User: The target is Mut7-C RNAse domain-containing protein, from Gammaproteobacteria.
Target sequence: MRFVCDEMLKRLGQWLRVAGYDVLILADGSVDRLLVDRARAEHRVLLSSDRKLAEHRDARSLLVLLECQGLDDCVAALNRRMPIDWLHRPFSRCMVCNTPLDDADDEQRRQLPDGARESAHRVCWCPTCRQLFWHGSHVDRMHERLERWHSDAARLHTADFSCGRNAGSTGPA
Starting nanobody: QVQLVESGGALVQPGGSLRLSCAASGFALSDGFSRWYRQAPGKEREWVAGMTGPFGYTSYEDSVKGRFTISRDDARNTVYLQMNSLKPEDTAVYYCNVDLKGDYWGQGTQVTVSS

Co-folded model of the target and the binder:
């Protein structure tokens, strides 16, 4: 499942990246046609608060229109509209630029602040942003938010979480 | 070819313990996201526990917190679910799930908690 959103939903899009989803966030001033064209071409769910996008006929099957203010409200609105696994692949993707994160090598780990080196067992690297991401109290709080949102979504969509994923057999075989 | 094989399901008395195992072949468990699900008779499959990211986090469904522990042995390429203080409501088929560029599922192992 992949997404595209406009800047009005930037924080929501960034947190979907934290959960491990591929999310394009198009800058302010992007033409509505570009949003719809990218969503169609790349088979992305189009997240928007802009009711004008519903006027595009070819957007209607892809559009999830969210009426919300602030991050927690927008997460709740999205959870009511579709099943989101907020523990999908947490911390596997850069929230800033959408690039999949690598394990940091020894040279990259040398860039850590001295205090972080003692506490960081696993360090991730964004090759696009050239930034390190590592365990700390900030990441702990992010994980707690993902857990809360996961629990909320699971209560709304229990049947959707039990089945519908690709690959593997769970039937009598 | 990816394969997941669960084992360790049994009949136990309330308050008992079991350890479930999920042996993986065809890939390294460290490359994916490992989870346990369960399905009770007449109910939908529900998430139980997961290893949630590169930083060693684990997460649990509320009713099993403090009783169940997920862990992984990379040398044996096996994920475990240690289940303590078992209750009749823990009766279910338990499934191993691994997300590695798609979901892979084991066949399930039956856990029955009955007096």
């Amino acid at each position: 499942m992949r997404f595209v959103c406009d800047e009005m939903l930037k924080r929501l899009g960034q947190w979907l990246r934290v959960a491990g989803y591929d999310v394009l966030i198009l800058a302010d001033g992007s033409v509505d046609r570009l949003l719809v064209d990218r969503a169609r071409a790349e088979h992305r769910v189009l997240l928007s608060s802009d009711r004008k996008l519903a006027e595009h006929r070819d957007a209607r099957s892809l559009l999830v229109l969210l009426e919300c203010q602030g991050l927690d409200d927008c997460v709740a609105a999205l959870n009511r509209r579709m099943p989101i696994d907020w523990l999908h692949r947490p911390f596997s993707r850069c929230m800033v630029c959408n690039t999949p994160l690598d394990d940091a090598d020894d040279e990259q780990r040398r860039q850590l602040p001295d205090g972080a080196r003692e506490s960081a067992h696993r360090v991730c690297w964004c090759p696009t942003c050239r930034q390190l991401f590592w365990h700390g109290s900030h990441v702990d709080r992010m994980h707690e938010r993902l857990e809360r949102w996961h629990s909320d979504a699971a209560r709304l969509h229990t049947a959707d979480f039990s089945c519908g994923r690709n690959a593997g057999s769970t039937g009598p075989a | 070819q990816v394969q997941l094989v669960e084992s360790g399901g049994a009949l136990v008395q309330p308050g008992g313990s079991l350890r479930l195992s999920c042996a993986a072949s065809g890939f390294a468990l460290s490359d994916g996201f490992s989870r346990w699900y369960r399905q009770a008779p007449g109910k939908e499959r529900e998430w139980v526990a997961g290893m949630t990211g590169p930083f060693g986090y684990t997460s649990y469904e509320d009713s099993v917190k403090g009783r169940f522990t997920i862990s992984r042995d990379d040398a044996r390429n096996t994920v475990y679910l240690q289940m303590n203080s078992l209750k009749p409501e823990d009766t279910a088929v338990y499934y191993c799930n691994v997300d590695l560029k798609g979901d892979y599922w084991g066949q399930g192992t039956q856990v029955t908690v009955s007096s």
Each chain is numbered sequentially from its first residue. Structures and outcomes alike are computed, not measured: a structure prediction model judges each variant's interface. The starting nanobody is the first reference. Trial 1 is G to F at position 102, in CDR3, where the binder's G102 only grazes the target's R89. Would this replacement be predicted to tighten or loosen the grip on the target?

Expert: Loosen it, by a large predicted margin, so the reference stays as it is. The model can't settle on a reliable placement for the variant, which leaves no new contacts to read at F102. The likely problem is size: a bulky aromatic ring takes the place of a residue with no side chain.

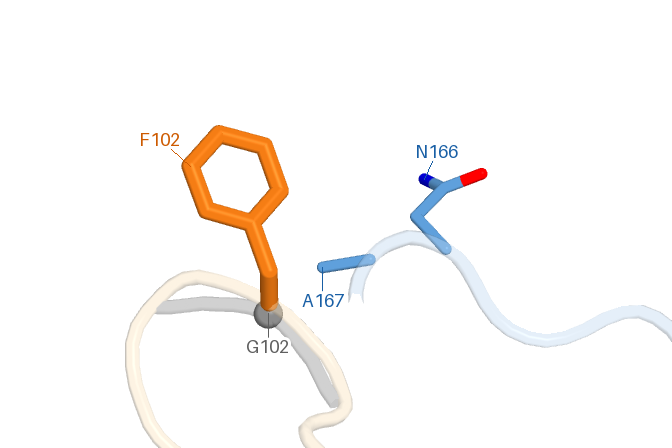
G to F at position 102, the variant laid onto the earlier design's pose, with the old side chain gray, the new one orange and target residues N166 and A167 blue. These views use one predicted model apiece and draw its polar contacts as dashes; a bond that most other predictions lack is treated as absent in the text.

User: Trial 2 is Y to P at position 57, in CDR2. The binder's Y57 packs against the target's F91, H135, V139, D140 and H143, and hydrogen-bonds to H135 and D140. Rate the replacement on predicted binding: helps, hurts, or neutral?

Expert: Hurts, and the predicted loss is large. The reference is unchanged. No trustworthy pose emerges, so P57's contacts are unknown. Proline has neither an aromatic ring nor a polar side chain, so it probably can't replace the packing and hydrogen bonds that tyrosine supplied.

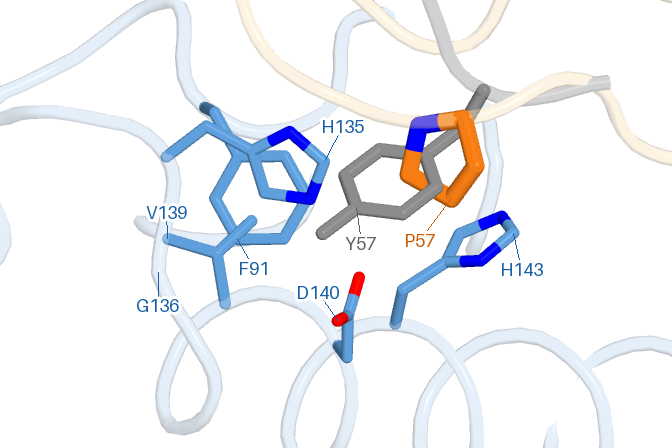
Y to P at position 57, with target residues F91, H135, G136, V139, D140 and H143.

User: Trial 3 combines P to L at position 54, F to L at position 55 and D to N at position 103. In CDR2, P54 packs on the target's F91, R122 and C124, and its backbone hydrogen-bonds to R122; F55 covers those three plus W134 and V139. In CDR3, the binder's D103 forms a salt bridge with the target's R165. Quick sanity check on the predicted effect: gain, loss, or wash?

Expert: Loss, and a big one in the predictions; none of the three is kept. The model is unsure where this variant sits, so it shows no dependable new contacts. Asparagine has no charge to pair with R165, and leucine has no aromatic ring, but the trial can't say which replacement matters most.

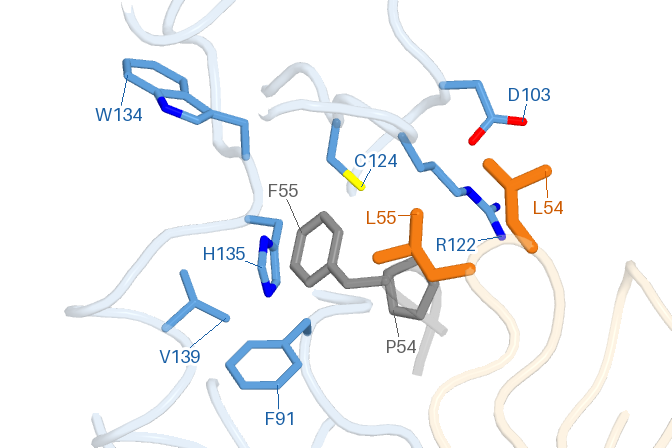
F to L at position 55 and P to L at position 54, the variant laid onto the earlier design's pose, with target residues F91, D103, R122, C124, W134, H135 and V139.

User: Trial 4 takes P to S at position 54 alone, with P54's contacts as just described. Would it leave the binder binding the target any differently from the reference, by prediction?

Expert: Yes, much more weakly, as modelled, and the reference stands. Again the placement is too uncertain to show what S54 would touch. Proline's rigid ring is gone, and that shape may be what suits the surface around F91, R122 and C124.

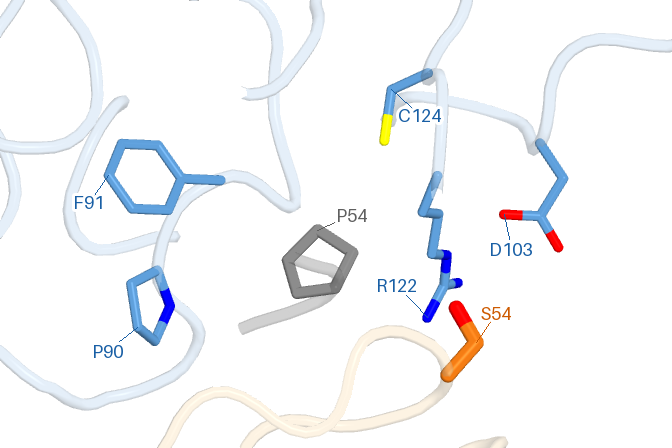
P to S at position 54, the variant laid onto the earlier design's pose, with target residues P90, F91, D103, R122 and C124.

User: Trial 5 makes three replacements: S to A at position 30 in CDR1, and T to S at position 52 and G to S at position 53 in CDR2. S30 has no steady contact with the target, T52 packs on L87 and P90 and hydrogen-bonds to H143, and G53 just brushes P90. Is predicted binding to the target diminished in this variant?

Expert: No; it is predicted to be enhanced, plainly though not dramatically. All three replacements carry forward into a new reference. The contacts don't explain the gain: A30 and S53 have no steady partner, and S52 merely grazes P90, fewer contacts than T52 had. Nor can the credit be assigned to any one of the three.

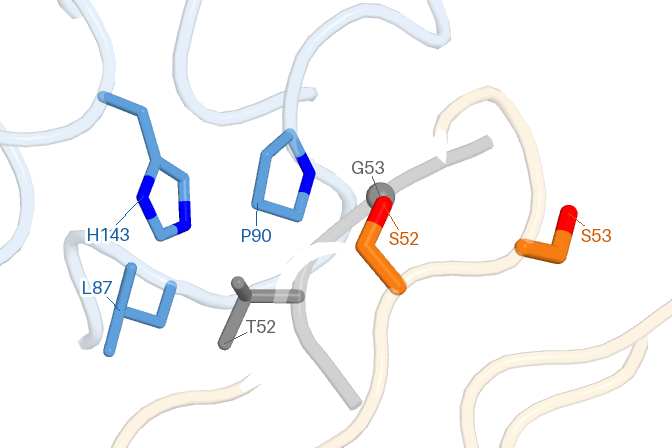
T to S at position 52 and G to S at position 53, with target residues L87, P90 and H143.

User: Trial 6 is G to R at position 56, in CDR2, where G56 makes no steady contact with the target. Would it be expected to tighten or loosen the grip?

Expert: Loosen it, with a large predicted drop. G56 stays in the reference. The model offers no firm position for R56. With no contact lost from glycine itself, the likelier trouble is the long, charged side chain brought into a tight loop beside important contacts.

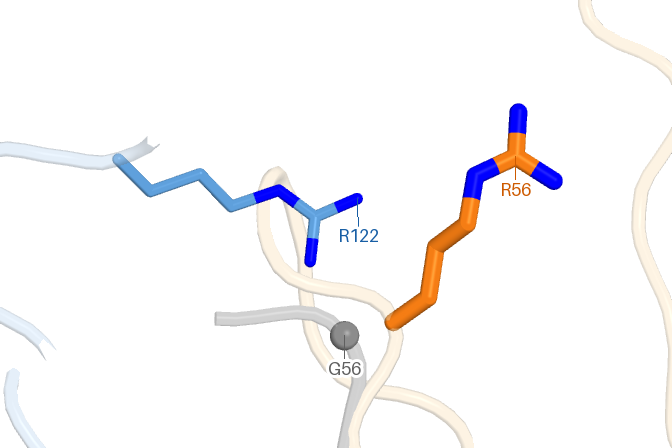
G to R at position 56, the variant laid onto the earlier design's pose, with target residue R122.

User: Trial 7 is R to T at position 35, in CDR1. The side chain of R35 hydrogen-bonds to the backbone of the target's H88. How do you rate it on predicted binding: helps, hurts, or neutral?

Expert: Hurts, severely according to the model, so R35 remains. T35 can't be placed with confidence. Threonine is much shorter and uncharged, so it probably can't do arginine's job next to H88.

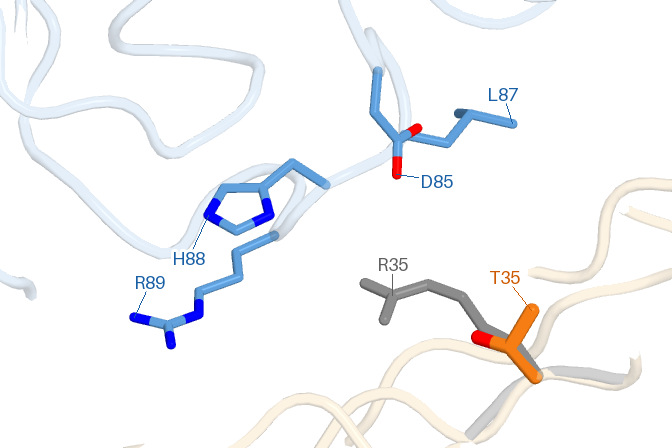
R to T at position 35, the variant laid onto the earlier design's pose, with target residues D85, L87, H88 and R89.

User: Trial 8 puts a larger residue there: R to Y at position 35, giving up the same hydrogen bond to H88's backbone. Sanity check on predicted binding: gain, loss, or wash?

Expert: Loss, again a large one by prediction, and the reference keeps its arginine. The pose is unreliable, so Y35 has no contacts to report. Tyrosine restores bulk and can hydrogen-bond, but it lacks arginine's positive charge and flexible reach, which may be what counts.

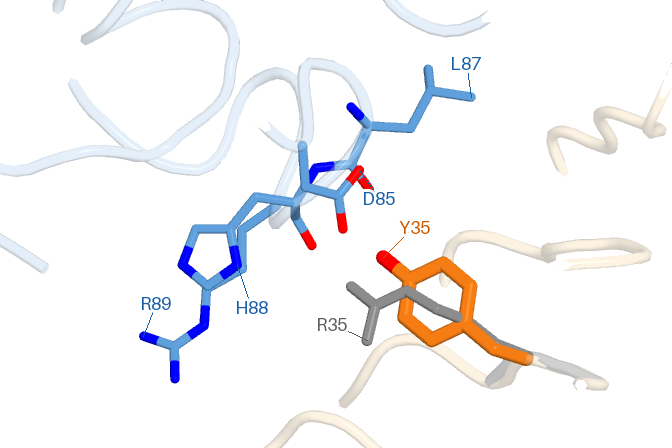
R to Y at position 35, the variant laid onto the earlier design's pose, with target residues D85, L87, H88 and R89.

User: Trial 9 combines S to G at position 53, G to R at position 56 and D to E at position 99. S53 and G56 have no steady target contact; D99, in CDR3, packs on the target's R89 and forms a salt bridge with it. Would the model expect this variant to bind any differently from the reference?

Expert: Yes, far more weakly, and nothing is carried forward. No confident placement comes out. R56 was already a large predicted loss alone, so it may account for this result too. Glutamate keeps the negative charge but is longer than aspartate, and its own effect stays hidden here.

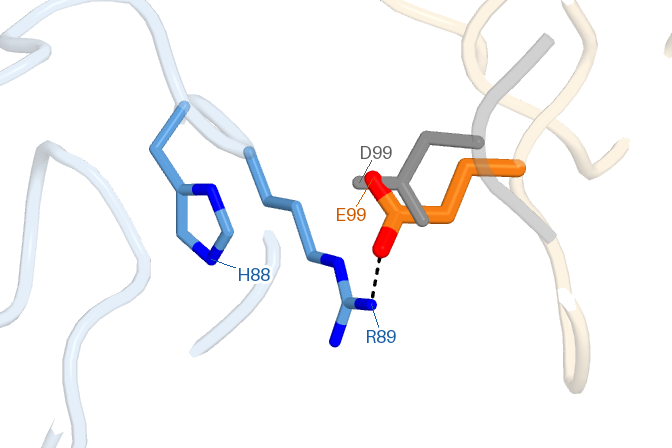
D to E at position 99, with target residues H88 and R89.

User: Trial 10 is Y to H at position 57. Y57 still packs on F91, H135, V139, D140 and H143, with hydrogen bonds to H135 and D140. Is predicted binding diminished?

Expert: No; it is enhanced, by a wide predicted margin, and H57 joins the reference. H57 itself touches less: it hydrogen-bonds to D140 and packs on H143. Elsewhere, the binder's F33 now also packs on S92, and S52 hydrogen-bonds to H143 through both backbone and side chain. Histidine, a smaller polar ring, may let the neighboring residues settle better.

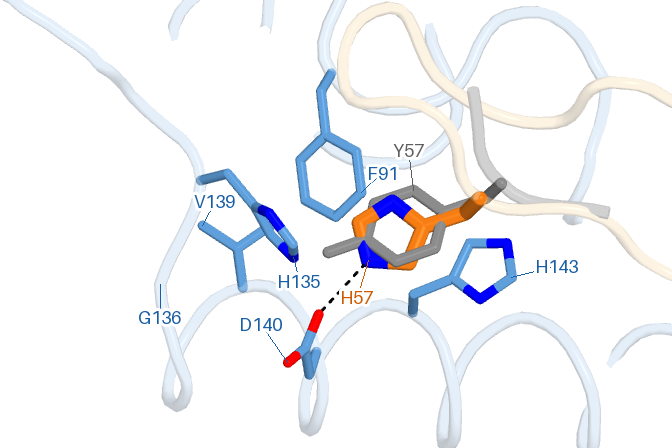
Y to H at position 57, with target residues F91, H135, G136, V139, D140 and H143.

User: Trial 11 is F to M at position 55. In this reference, F55 packs on F91, R122, C124, F133, W134, H135 and V139. Tighter or looser grip, by prediction?

Expert: Looser, by a large computed margin; F55 stays. M55 has no dependable pose. Methionine is nonpolar and fairly large, so the likely loss is the flat aromatic ring in a pocket that itself contains aromatic residues.

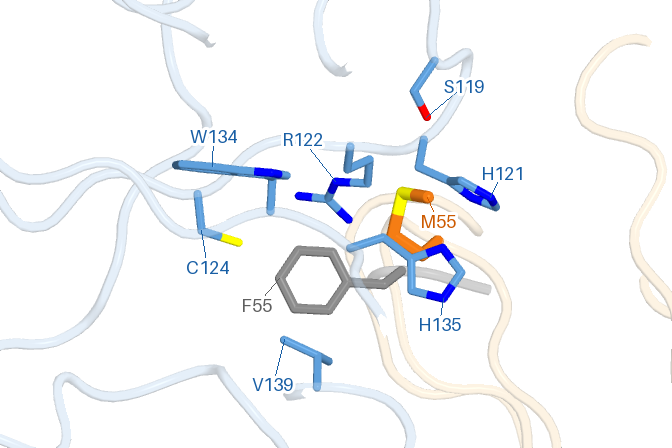
F to M at position 55, the variant laid onto the earlier design's pose, with target residues S119, H121, R122, C124, W134, H135 and V139.

User: Trial 12 is R to D at position 35. R35 hydrogen-bonds to H88's backbone, but also sits near the target's R165, a like charge. Does the model rate it as helping, hurting, or neutral?

Expert: Hurting, and heavily, so the reference is unchanged. D35 can't be located reliably. An acid near R165 might look attractive on charge alone, yet aspartate is short and lacks arginine's positive charge, which probably costs more at H88.

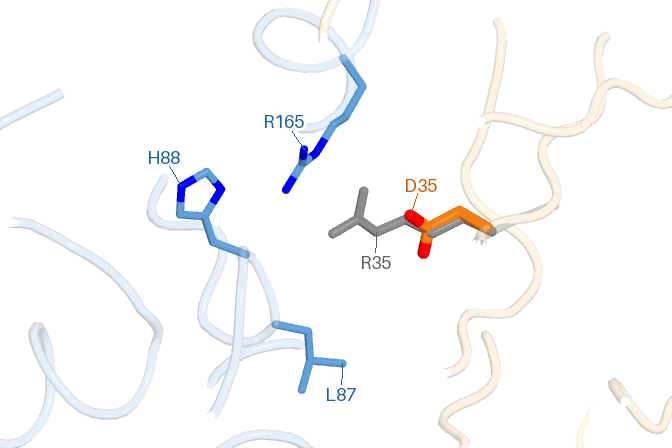
R to D at position 35, the variant laid onto the earlier design's pose, with target residues L87, H88 and R165.

User: Trial 13 combines S to R at position 53, H to Y at position 57 and D to L at position 99. S53 now packs on F91, H57 contacts D140 and H143, and D99 makes salt bridges with R89 and R165. Predicted gain, loss, or wash?

Expert: Loss, a large one as modelled, and all three are dropped. The model finds no secure pose. Returning to Y57 undoes the gain of trial 10 by itself. Leucine also can't form D99's salt bridges, but the shares due to L99 and R53 can't be separated.

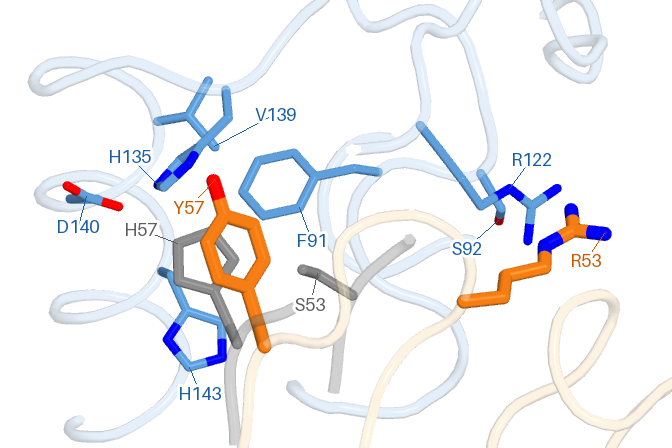
H to Y at position 57 and S to R at position 53, the variant laid onto the earlier design's pose, with target residues F91, S92, R122, H135, V139, D140 and H143.

User: Trial 14 combines S to T at position 52, P to L at position 54 and H to Y at position 57. S52 hydrogen-bonds to H143, P54 packs on F91, R122 and C124, and H57 contacts D140 and H143. Would predicted binding differ from the reference?

Expert: Yes, it would be much weaker, so the reference holds. The new side chains have no confident placement. Y57 again accounts for part of the loss; leucine's lack of proline's rigid ring may add to it, while T52's share is unknown.

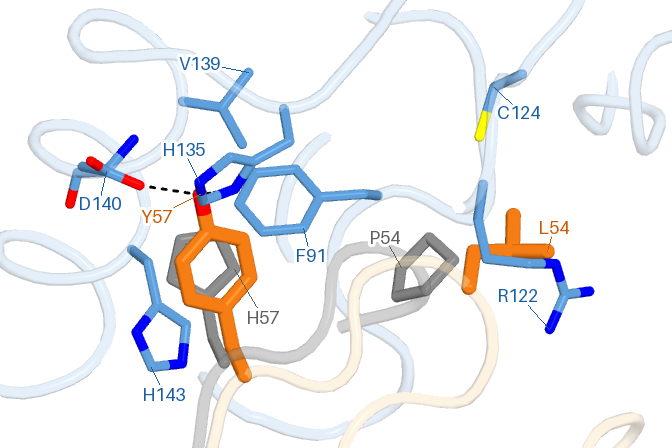
H to Y at position 57 and P to L at position 54, with target residues F91, R122, C124, H135, V139, D140 and H143.

User: Trial 15 is G to K at position 102, where G102 grazes R89. Is predicted binding diminished?

Expert: Yes, greatly diminished, and G102 stays. Here the model does show a changed pose: K102 finds no steady contact, the binder's W47 loses its packing on L87, and S59 loses its hydrogen bond to H143. A long side chain seems hard to accommodate at this spot.

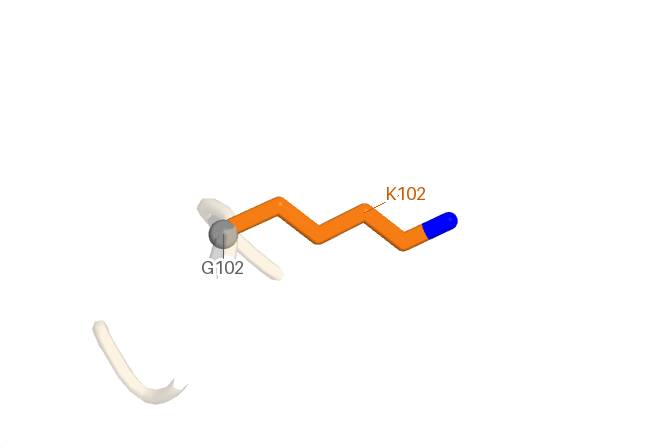
G to K at position 102, the old binder laid onto the new pose, with no target residue close enough to be drawn.

User: Trial 16 combines F to K at position 33, P to I at position 54 and D to T at position 103. F33, in CDR1, packs on R89, P90 and S92; P54 packs on F91, R122 and C124; the binder's D103 pairs with R165. Does the model expect a tighter or looser grip?

Expert: Looser, by a large margin, and none is adopted. The variant's pose is too uncertain to read. Lysine puts a positive charge near R89, and threonine removes the negative charge facing R165; either could hurt, as could losing proline's ring, but the trial doesn't separate them.

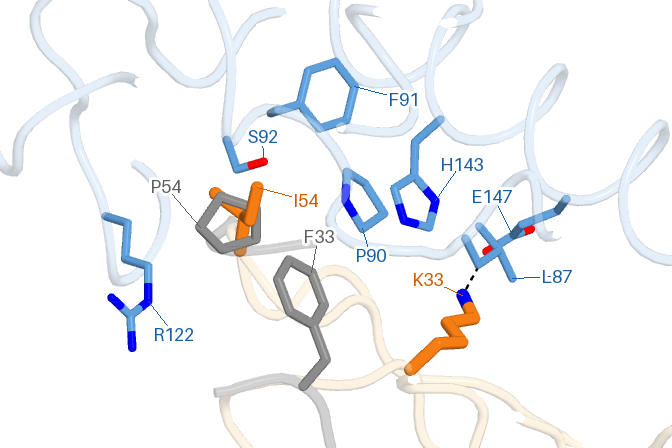
P to I at position 54 and F to K at position 33, with target residues L87, P90, F91, S92, R122, H143 and E147.

User: Which design is best overall, then?

Expert: The reference set in trial 10, carrying A30, S52, S53 and H57. It is predicted to bind far better than the starting nanobody, with a confidently modelled interface.
Final nanobody: QVQLVESGGALVQPGGSLRLSCAASGFALADGFSRWYRQAPGKEREWVAGMSSPFGHTSYEDSVKGRFTISRDDARNTVYLQMNSLKPEDTAVYYCNVDLKGDYWGQGTQVTVSS

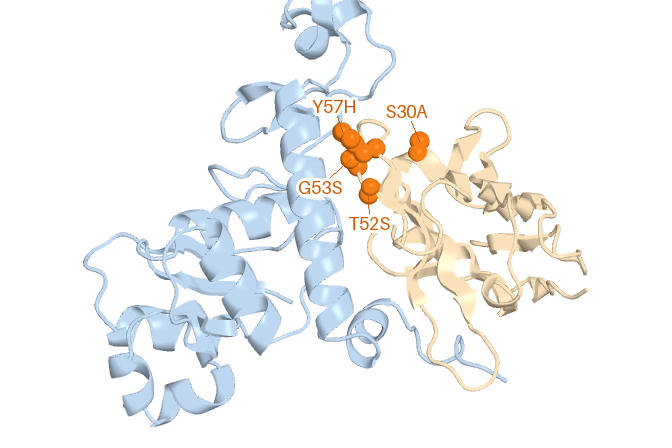
The whole final complex, target pale blue and binder pale orange, with the side chains that differ from the start shown as orange spheres.

User: What does this target want from a binder?

Expert: The predictions favor a CDR2 centered on F55, an aromatic side chain packed among F91, R122, C124 and W134; leucine, in a combination, and methionine, alone, both fare badly. Beside it, they favor proline at position 54: serine fails alone, and leucine and isoleucine fail in combinations. Position 57 wants a modest polar ring that reaches D140 and H143: histidine outranks tyrosine, and proline fails.

In CDR1, they favor arginine at position 35, since threonine, tyrosine and aspartate each lose heavily. F33 looks useful against R89 and P90, though lysine there was tried only alongside other replacements. In CDR3, acids at positions 99 and 103 suit the target's R89 and R165; that rests on their salt bridges, as changes there were never tested alone.

Avoid large side chains at positions 56 and 102, where glycine is favored. Small residues at positions 30, 52 and 53 came with a predicted gain, but which of them matters remains open.